# Reading a nanobody interface on an acyl carrier protein

The starting design is a 115-residue nanobody, modelled with all three of its binding loops (CDRs) against an acyl carrier protein from Micromonospora.

Target sequence: MSSRLVRLVADVLALPVDQVDAQTGPATTAAWVSLRHLQIVAAVEDTYGIAITPREIRAVRSVADLRELLARRGIEE

Starting binder: QLQLVESGGGLVQAGGSMRLSCAASRNIIDYRVGWHRQAPGKQRELVAKIFDSRTRYADSVKGRFTISRDNTKNTVYLQMNSLKVEDTAVYYCAALDYGEIQEYWGQGTQVTVSS

A model of the two together, with the target as the first chain:
Amino acid sequence: MSSRLVRLVADVLALPVDQVDAQTGPATTAAWVSLRHLQIVAAVEDTYGIAITPREIRAVRSVADLRELLARRGIEE
Amino acid sequence: QLQLVESGGGLVQAGGSMRLSCAASRNIIDYRVGWHRQAPGKQRELVAKIFDSRTRYADSVKGRFTISRDNTKNTVYLQMNSLKVEDTAVYYCAALDYGEIQEYWGQGTQVTVSS
């Protein structure tokens, strides 16, 4: 049920997996503070073997945005 | 404002080694720091980056270059071994803050590898 990406984000945020969904983001989730934002990005880069640009980092506002970023590169979450 | 100053560049023979330093004007423990390079007629490319305990390298330098950080000196290093003529470029230090997602760049340091 939970995707690899959802589990990754939940782990970095120290949240139960069932509290993380596509709408989870810095504006809706207290645990998603600025430092955790970069930690999520770094974890995504490591897990999926990609480089995420500063423009892309700034554009991420939710788990859904991370899914879209991966999809644009042809990567299954 | 974070300021970055690169040093350590110069002329080196192929097969040689060189260490670049990037000194930051304040504590950078929570920044992502990277080395980029721009060779004549080419676009700027990422060489290596470090954030937290994670490092990543461009394929062209993997096994030859090592990025490291000394947080007590607010300095990031690029150790370059087995240098090749194609490593000739201006090397830039860049840091990404986590709050504003703002990039800060140094002025660059020239590395010239002669055969």
């Amino acid at each position: 049920m939970s995707s690899r990406l959802v589990r990754l984000v939940a782990d970095v945020l120290a949240l139960p997996v069932d509290q993380v969904d596509a709408q989870t983001g810095p504006a809706t989730t207290a645990a998603w503070v600025s430092l955790r934002h970069l930690q999520i990005v770094a974890a995504v880069e490591d897990t999926y073997g990609i480089a995420i640009t500063p423009r892309e980092i700034r554009a991420v506002r939710s788990v859904a945005d991370l899914r879209e970023l991966l999809a644009r590169r042809g990567i299954e979450e | 404002q974070l300021q970055l100053v690169e040093s350590g560049g110069g002329l080196v023979q192929a097969g040689g080694s060189m260490r670049l330093s990037c000194a930051a004007s304040r504590n950078i423990i929570d920044y992502r720091v990277g080395w980029h390079r721009q060779a004549p007629g080419k676009q700027r490319e990422l060489v290596a980056k470090i954030f937290d305990s994670r490092t990543r390298y461009a394929d062209s330098v993997k096994g030859r270059f090592t990025i490291s950080r000394d947080n007590t000196k607010n300095t990031v290093y690029l150790q370059m071994n087995s240098l090749k003529v194609e490593d000739t470029a201006v090397y830039y230090c860049a840091a990404l803050d986590y709050g504003e997602i703002q990039e800060y760049w140094g002025q660059g340091t020239q590395v010239t590898v002669s055969s």

Residues are numbered sequentially along each chain, not by an antibody scheme. In the binder's CDR1, D30 rests on target L35. In CDR2, F51 lies against target L35, L38, Q39 and A42, K49 and R54 form salt bridges with target E45 and D46 respectively, and R56 reaches target G49 and I50. In CDR3, Y98 meets target S34, L35 and L38, I101 sits against target L38, I57 and R58, and both L96 and E103 touch target P54.

All structures and binding effects here come from computation, with none measured in a laboratory. Each round makes one change to the reference, the best design so far, and is judged against it.

## CDR3 and CDR1

Round 1. What does I101G, in the binder's CDR3, do to the complex?

Prediction: It is expected to destabilize the complex greatly and is dropped. I101 packs against target L38, I57 and R58, with a backbone hydrogen bond to R58, while the variant cannot be placed reliably. Glycine removes the hydrophobic side chain and loosens the backbone, and either could matter.

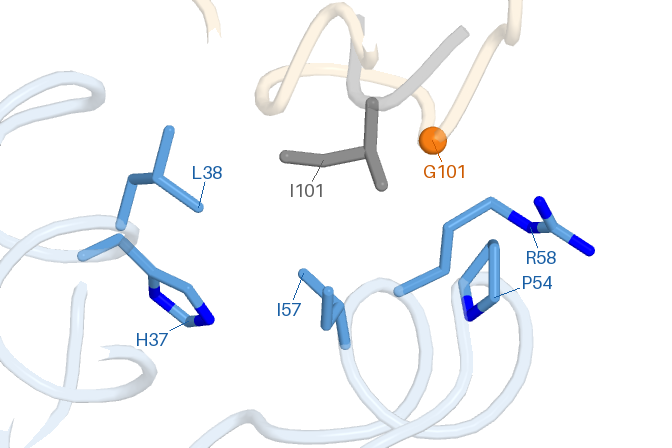
I101G beside target H37, L38, P54, I57 and R58, with the old side chain gray, the new one orange and target residues blue. Only one of the repeated predictions is pictured each time, with dashes for its possible hydrogen bonds; the text goes by what most predictions agree on, which may be fewer bonds.

Round 2. How does E103F, further along CDR3, compare?

Prediction: It is far inferior by the score, so E103 stays. Glutamate lies against target P54, and with phenylalanine no dependable binding mode emerges. Aromatic rings often stack well on proline, so that contact alone does not explain the loss.

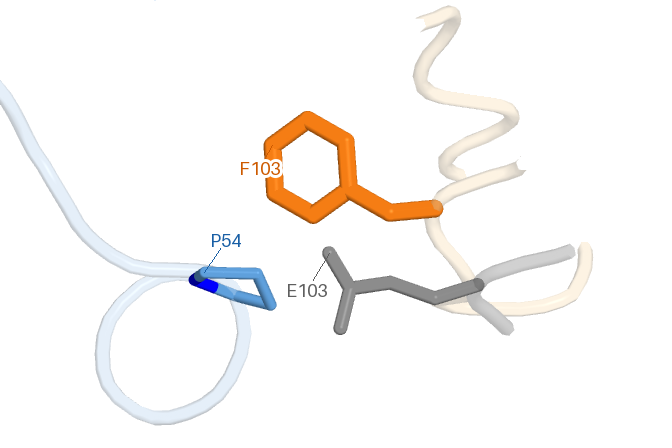
E103F beside target P54.

Round 3. What follows from R32L in the binder's CDR1?

Prediction: The change is predicted to impair binding severely and is set aside. R32 only grazes target E45, I52, P54 and I57, yet the leucine variant has no convincing placement. A long, positive side chain near the acidic E45 may matter more than such light contact suggests.

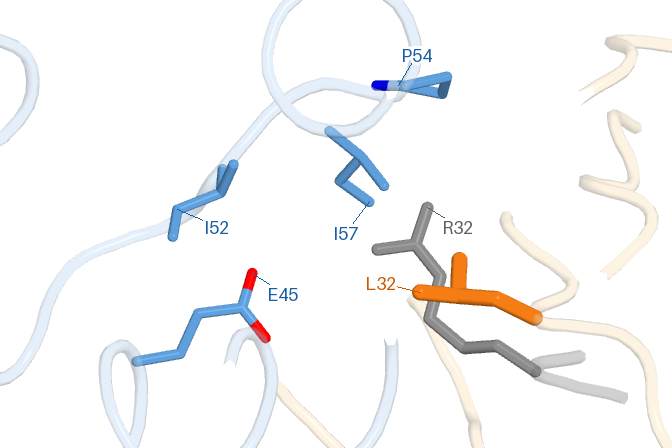
R32L with target E45, I52, P54 and I57.

## CDR2 and the neighbors of target P54

Round 4. What is the effect of D52G in the binder's CDR2?

Prediction: It is expected to stabilize the complex and joins the reference. D52 only brushes target Q39, and G52 has no lasting target contact, but the binder shifts. Its R32 gains packing against target A51, and its framework residue L46 meets target I50 and A51. Meanwhile K49 loses its salt bridge to target E45, and F51 leaves target L38 and Q39. Removing a charge or freeing the backbone may allow this new seating.

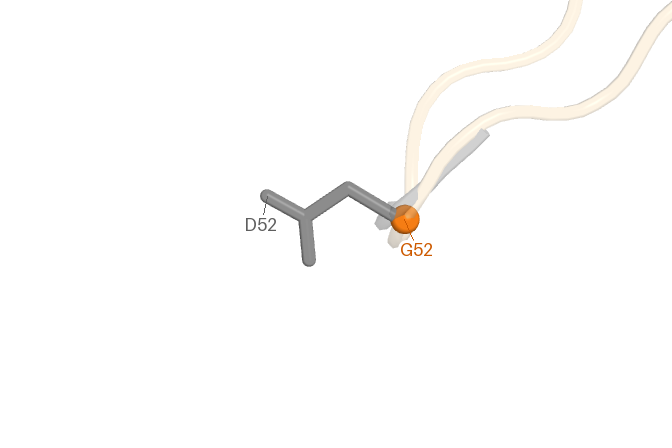
D52G, with the old binder laid onto the new pose and no target residue close enough to draw.

Round 5. How does L96W in CDR3 fare?

Prediction: It is far inferior by the score and is not kept. In the shifted reference, L96 contacts target P54 and I57. The tryptophan variant's position is uncertain, perhaps because its double ring is too bulky for this patch.

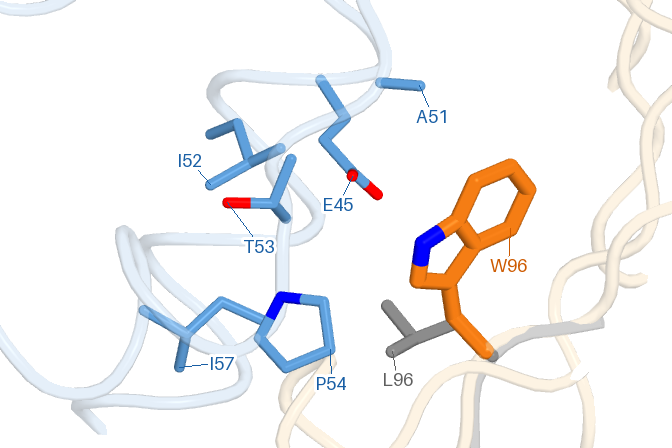
L96W laid onto the earlier design's pose, with target E45, A51, I52, T53, P54 and I57.

Round 6. What happens with K49Y in CDR2?

Prediction: A large destabilization is predicted, so K49 remains. The lysine now hydrogen-bonds to the backbone of target E45 and I50 and lies along those residues and G49. Tyrosine yields no trustworthy pose. Its rigid, neutral ring probably cannot reach backbone carbonyls as a flexible amine does.

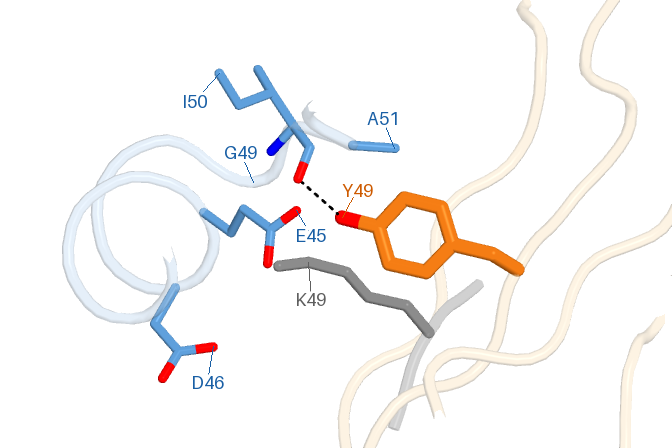
K49Y with target E45, D46, G49, I50 and A51.

Round 7. Where does E103I in CDR3 rank?

Prediction: It is far inferior by the score, leaving the reference unchanged. E103 still touches target P54, whereas the variant has no well-defined placement. An aliphatic side chain serves no better than an aromatic one, which hints that hydrophobicity is not what this position needs.

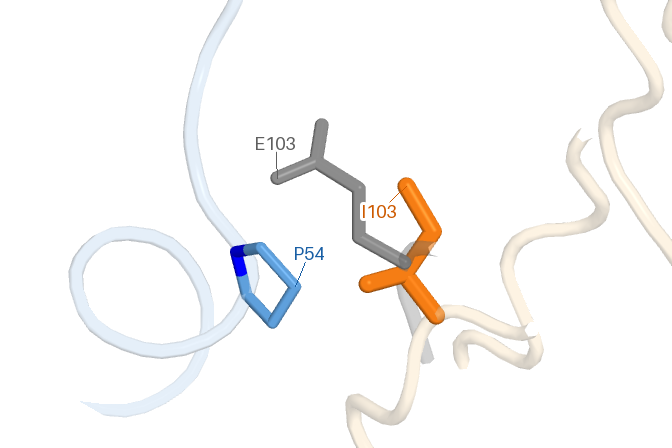
E103I beside target P54.

Round 8. What does L96T in CDR3 do to binding?

Prediction: It is expected to impair binding sharply and is dropped. Leucine's packing against target P54 and I57 gives way to an unreliable model. Threonine is shorter and more polar, so it may leave these nonpolar residues poorly covered.

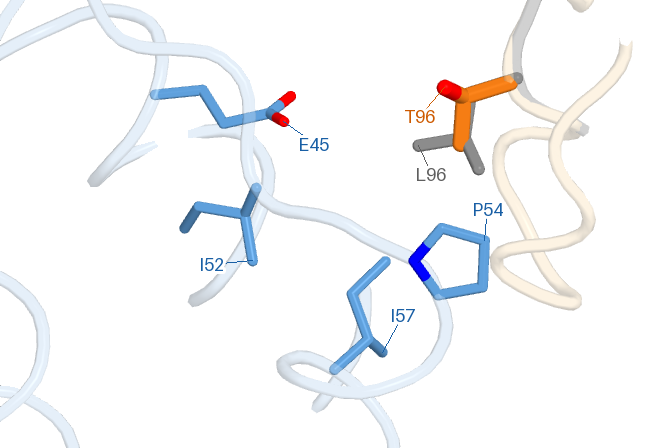
L96T laid onto the earlier design's pose, with target E45, I52, P54 and I57.

Round 9. How does L96F at the same binder position compare?

Prediction: It is predicted to destabilize the complex greatly, so L96 stays. Phenylalanine is hydrophobic, yet no credible arrangement replaces leucine's fit on target P54 and I57. Together with tryptophan and threonine, this suggests that size and shape matter as well as nonpolar character.

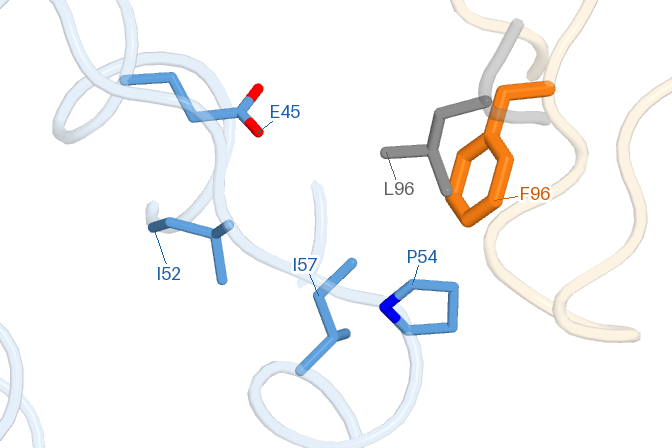
L96F with target E45, I52, P54 and I57.

## The target helix around A42, E45 and D46

Round 10. What results from Y98W in the binder's CDR3?

Prediction: The variant is far inferior by the score and is discarded. In the reference, Y98 packs against target A42 and E45 and hydrogen-bonds to E45. W98 instead lies on target S34, L35 and L38 as the binder shifts toward its starting contacts. K49 regains its salt bridge to target E45, and F51 returns to target L35 and L38. However, R32 loses its salt bridge to target E45 and its packing on A51, and binder L46 leaves target I50. The tyrosine hydroxyl may help hold the reference pose.

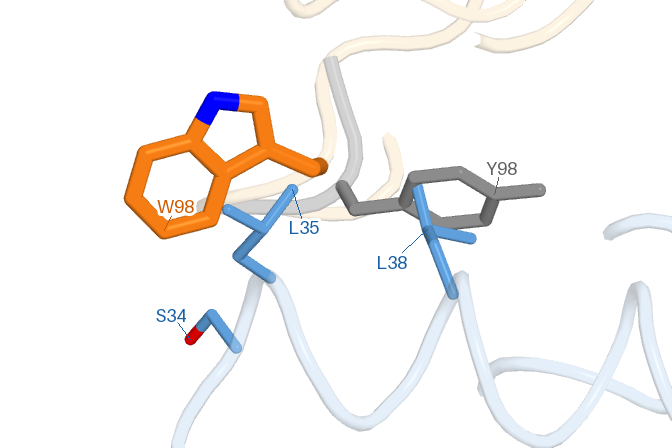
Y98W, with the old binder laid onto the new pose, beside target S34, L35 and L38.

Round 11. What is the effect of F51R in the binder's CDR2?

Prediction: It is expected to improve binding greatly and is carried forward with D52G. F51 makes only glancing contact with target A42. R51 packs against that alanine and forms a salt bridge with target D46, and binder K49 also gains a bridge to D46. The likely benefit is that an underused ring becomes a positive group within reach of a carboxylate.

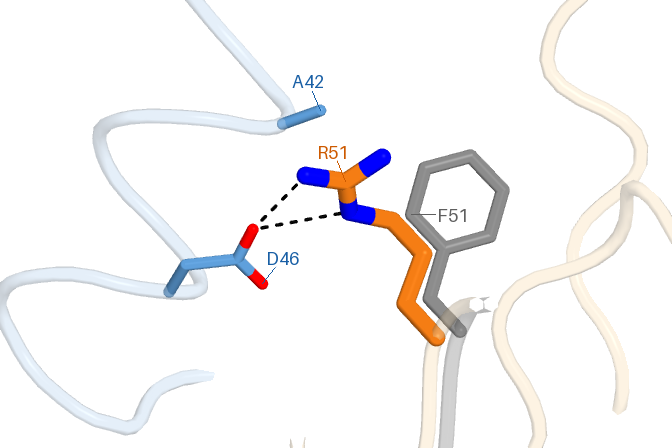
F51R with target A42 and D46.

Round 12. How does R51K at that binder position fare?

Prediction: It is predicted to impair binding heavily, so R51 is retained. K51 scarcely reaches target A42 and lacks the bridge to D46, although binder R56 gains a hydrogen bond to the backbone of target T47. Charge alone seems insufficient: arginine's longer reach and broad guanidinium group probably supply the needed geometry.

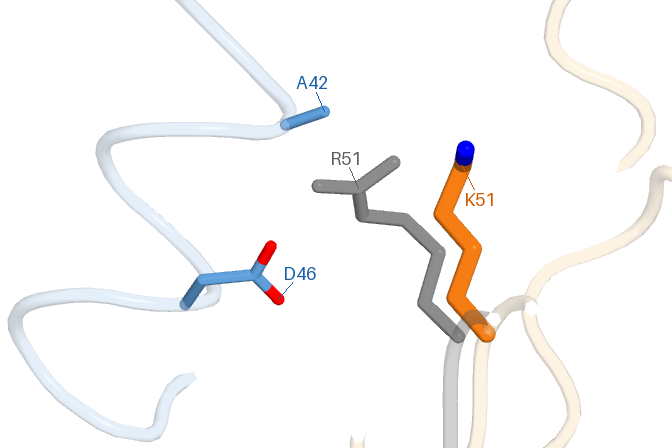
R51K with target A42 and D46.

## Around target G49 and P54

Round 13. What does E103T in CDR3 do to the complex?

Prediction: A strong destabilization is computed, and E103 stays. Glutamate rests on target P54, while the threonine variant cannot be positioned with confidence. Threonine, isoleucine and phenylalanine all remove a negative charge, which may be the common cause, but the contacts do not show why.

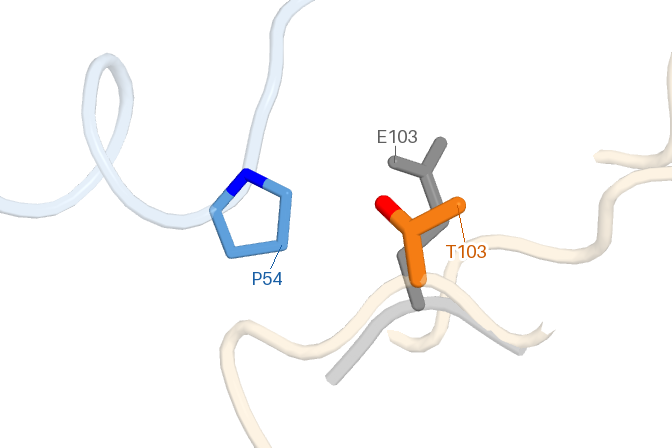
E103T laid onto the earlier design's pose, beside target P54.

Round 14. Where does R56N in the binder's CDR2 rank?

Prediction: It is superior by the score and enters the reference alongside D52G and F51R. Like arginine, N56 hydrogen-bonds to the backbone of target D46 and touches G49, and it adds packing against D46. A compact amide may fit more neatly where the target helix gives way to a loop.

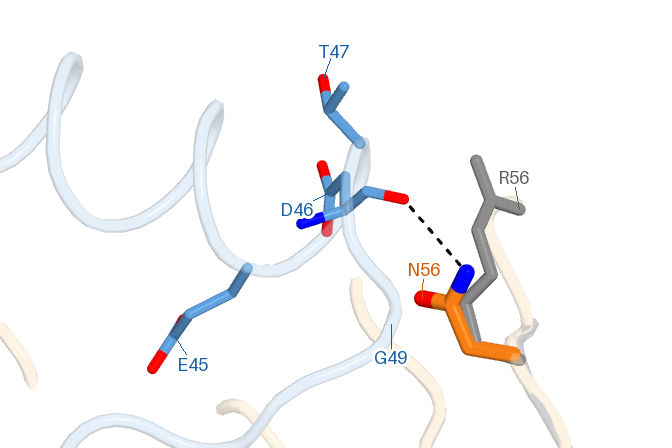
R56N with target E45, D46, T47 and G49.

Round 15. What follows from Q102M in CDR3?

Prediction: The variant is about level by the score, and the reference keeps Q102. Glutamine and methionine both merely skim target P54, so swapping an amide for a thioether probably alters little at the interface.

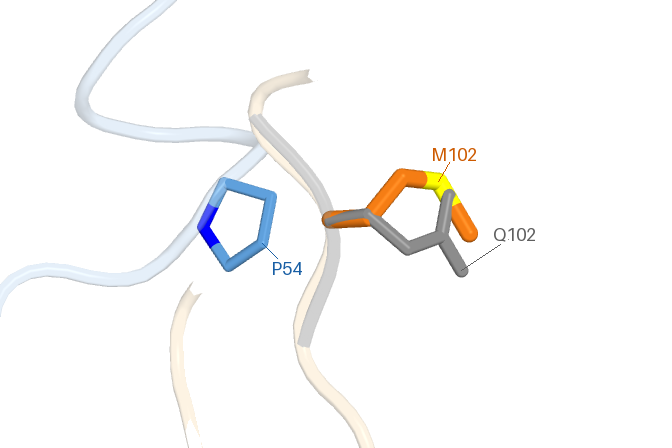
Q102M beside target P54.

## CDR1 and CDR3 near target E45

Round 16. How does R32L in CDR1 fare in the present reference?

Prediction: It is again expected to impair binding severely and is rejected. R32 now packs against target E45 and A51, forms a salt bridge with E45 and hydrogen-bonds to the backbone of target I52. Leucine's side chain can make neither polar interaction, which plausibly explains why the variant finds no reliable pose.

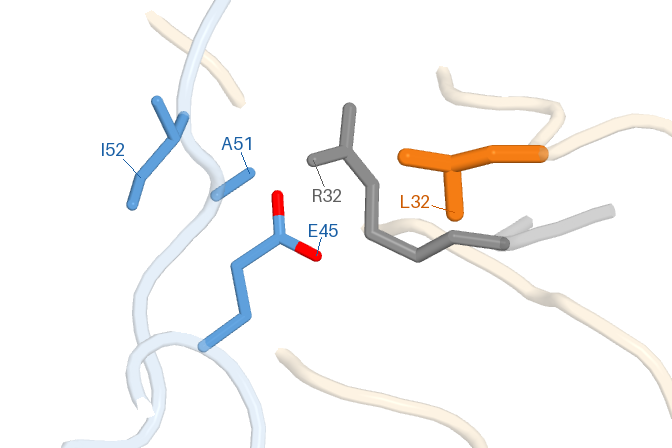
R32L with target E45, A51 and I52.

Round 17. What happens with Y98V in CDR3?

Prediction: It is predicted to destabilize the complex greatly, so Y98 remains. Tyrosine covers target A42 and E45 and hydrogen-bonds to E45, whereas valine leaves the binding mode unresolved. Both valine and tryptophan lack the phenol group, suggesting that its reach and hydroxyl suit this helix.

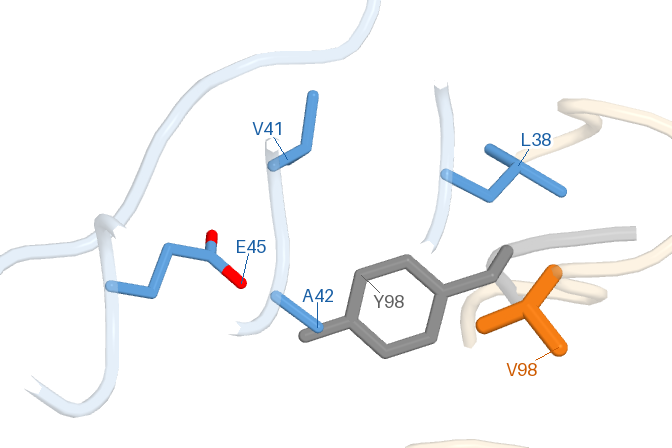
Y98V with target L38, V41, A42 and E45.

## The whole interface

The best design is the reference from round 14. It carries F51R, D52G and R56N and is far superior to the start by the score, with a confidently modelled interface.

Final binder: QLQLVESGGGLVQAGGSMRLSCAASRNIIDYRVGWHRQAPGKQRELVAKIRGSRTNYADSVKGRFTISRDNTKNTVYLQMNSLKVEDTAVYYCAALDYGEIQEYWGQGTQVTVSS

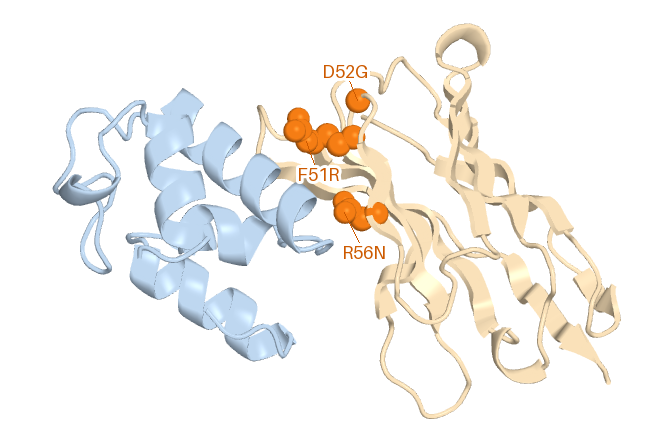
The whole final complex, with the target pale blue, the binder pale orange and the side chains that differ from the start as orange spheres.

At the target's acidic pair, E45 and D46, the predictions favor long, positive side chains and hydrogen-bond donors. Binder R32 forms a salt bridge with E45 and Y98 hydrogen-bonds to it, while binder K49, R51 and R54 pair with D46. Nearby, the predictions prefer glycine to aspartate at binder position 52 and asparagine to arginine at 56.

On the target's nonpolar surface, they favor keeping closely fitting aliphatic side chains: binder L96 on target P54 and I57, and I101 on target L38, P54, I57 and R58. Framework L46 covers target I50 and A51, though, like binder R54, it is untested. Glutamate is preferred at binder position 103 for unclear reasons, while 102 tolerates methionine.

In the binder, the predictions argue against leucine at 32, tyrosine at 49, lysine or phenylalanine at 51, bulky rings or threonine at 96, tryptophan or valine at 98, glycine at 101, and the uncharged replacements tried at 103. Even a similar side chain, such as lysine for arginine, can carry a large predicted cost, so reach and shape deserve as much attention as chemical class.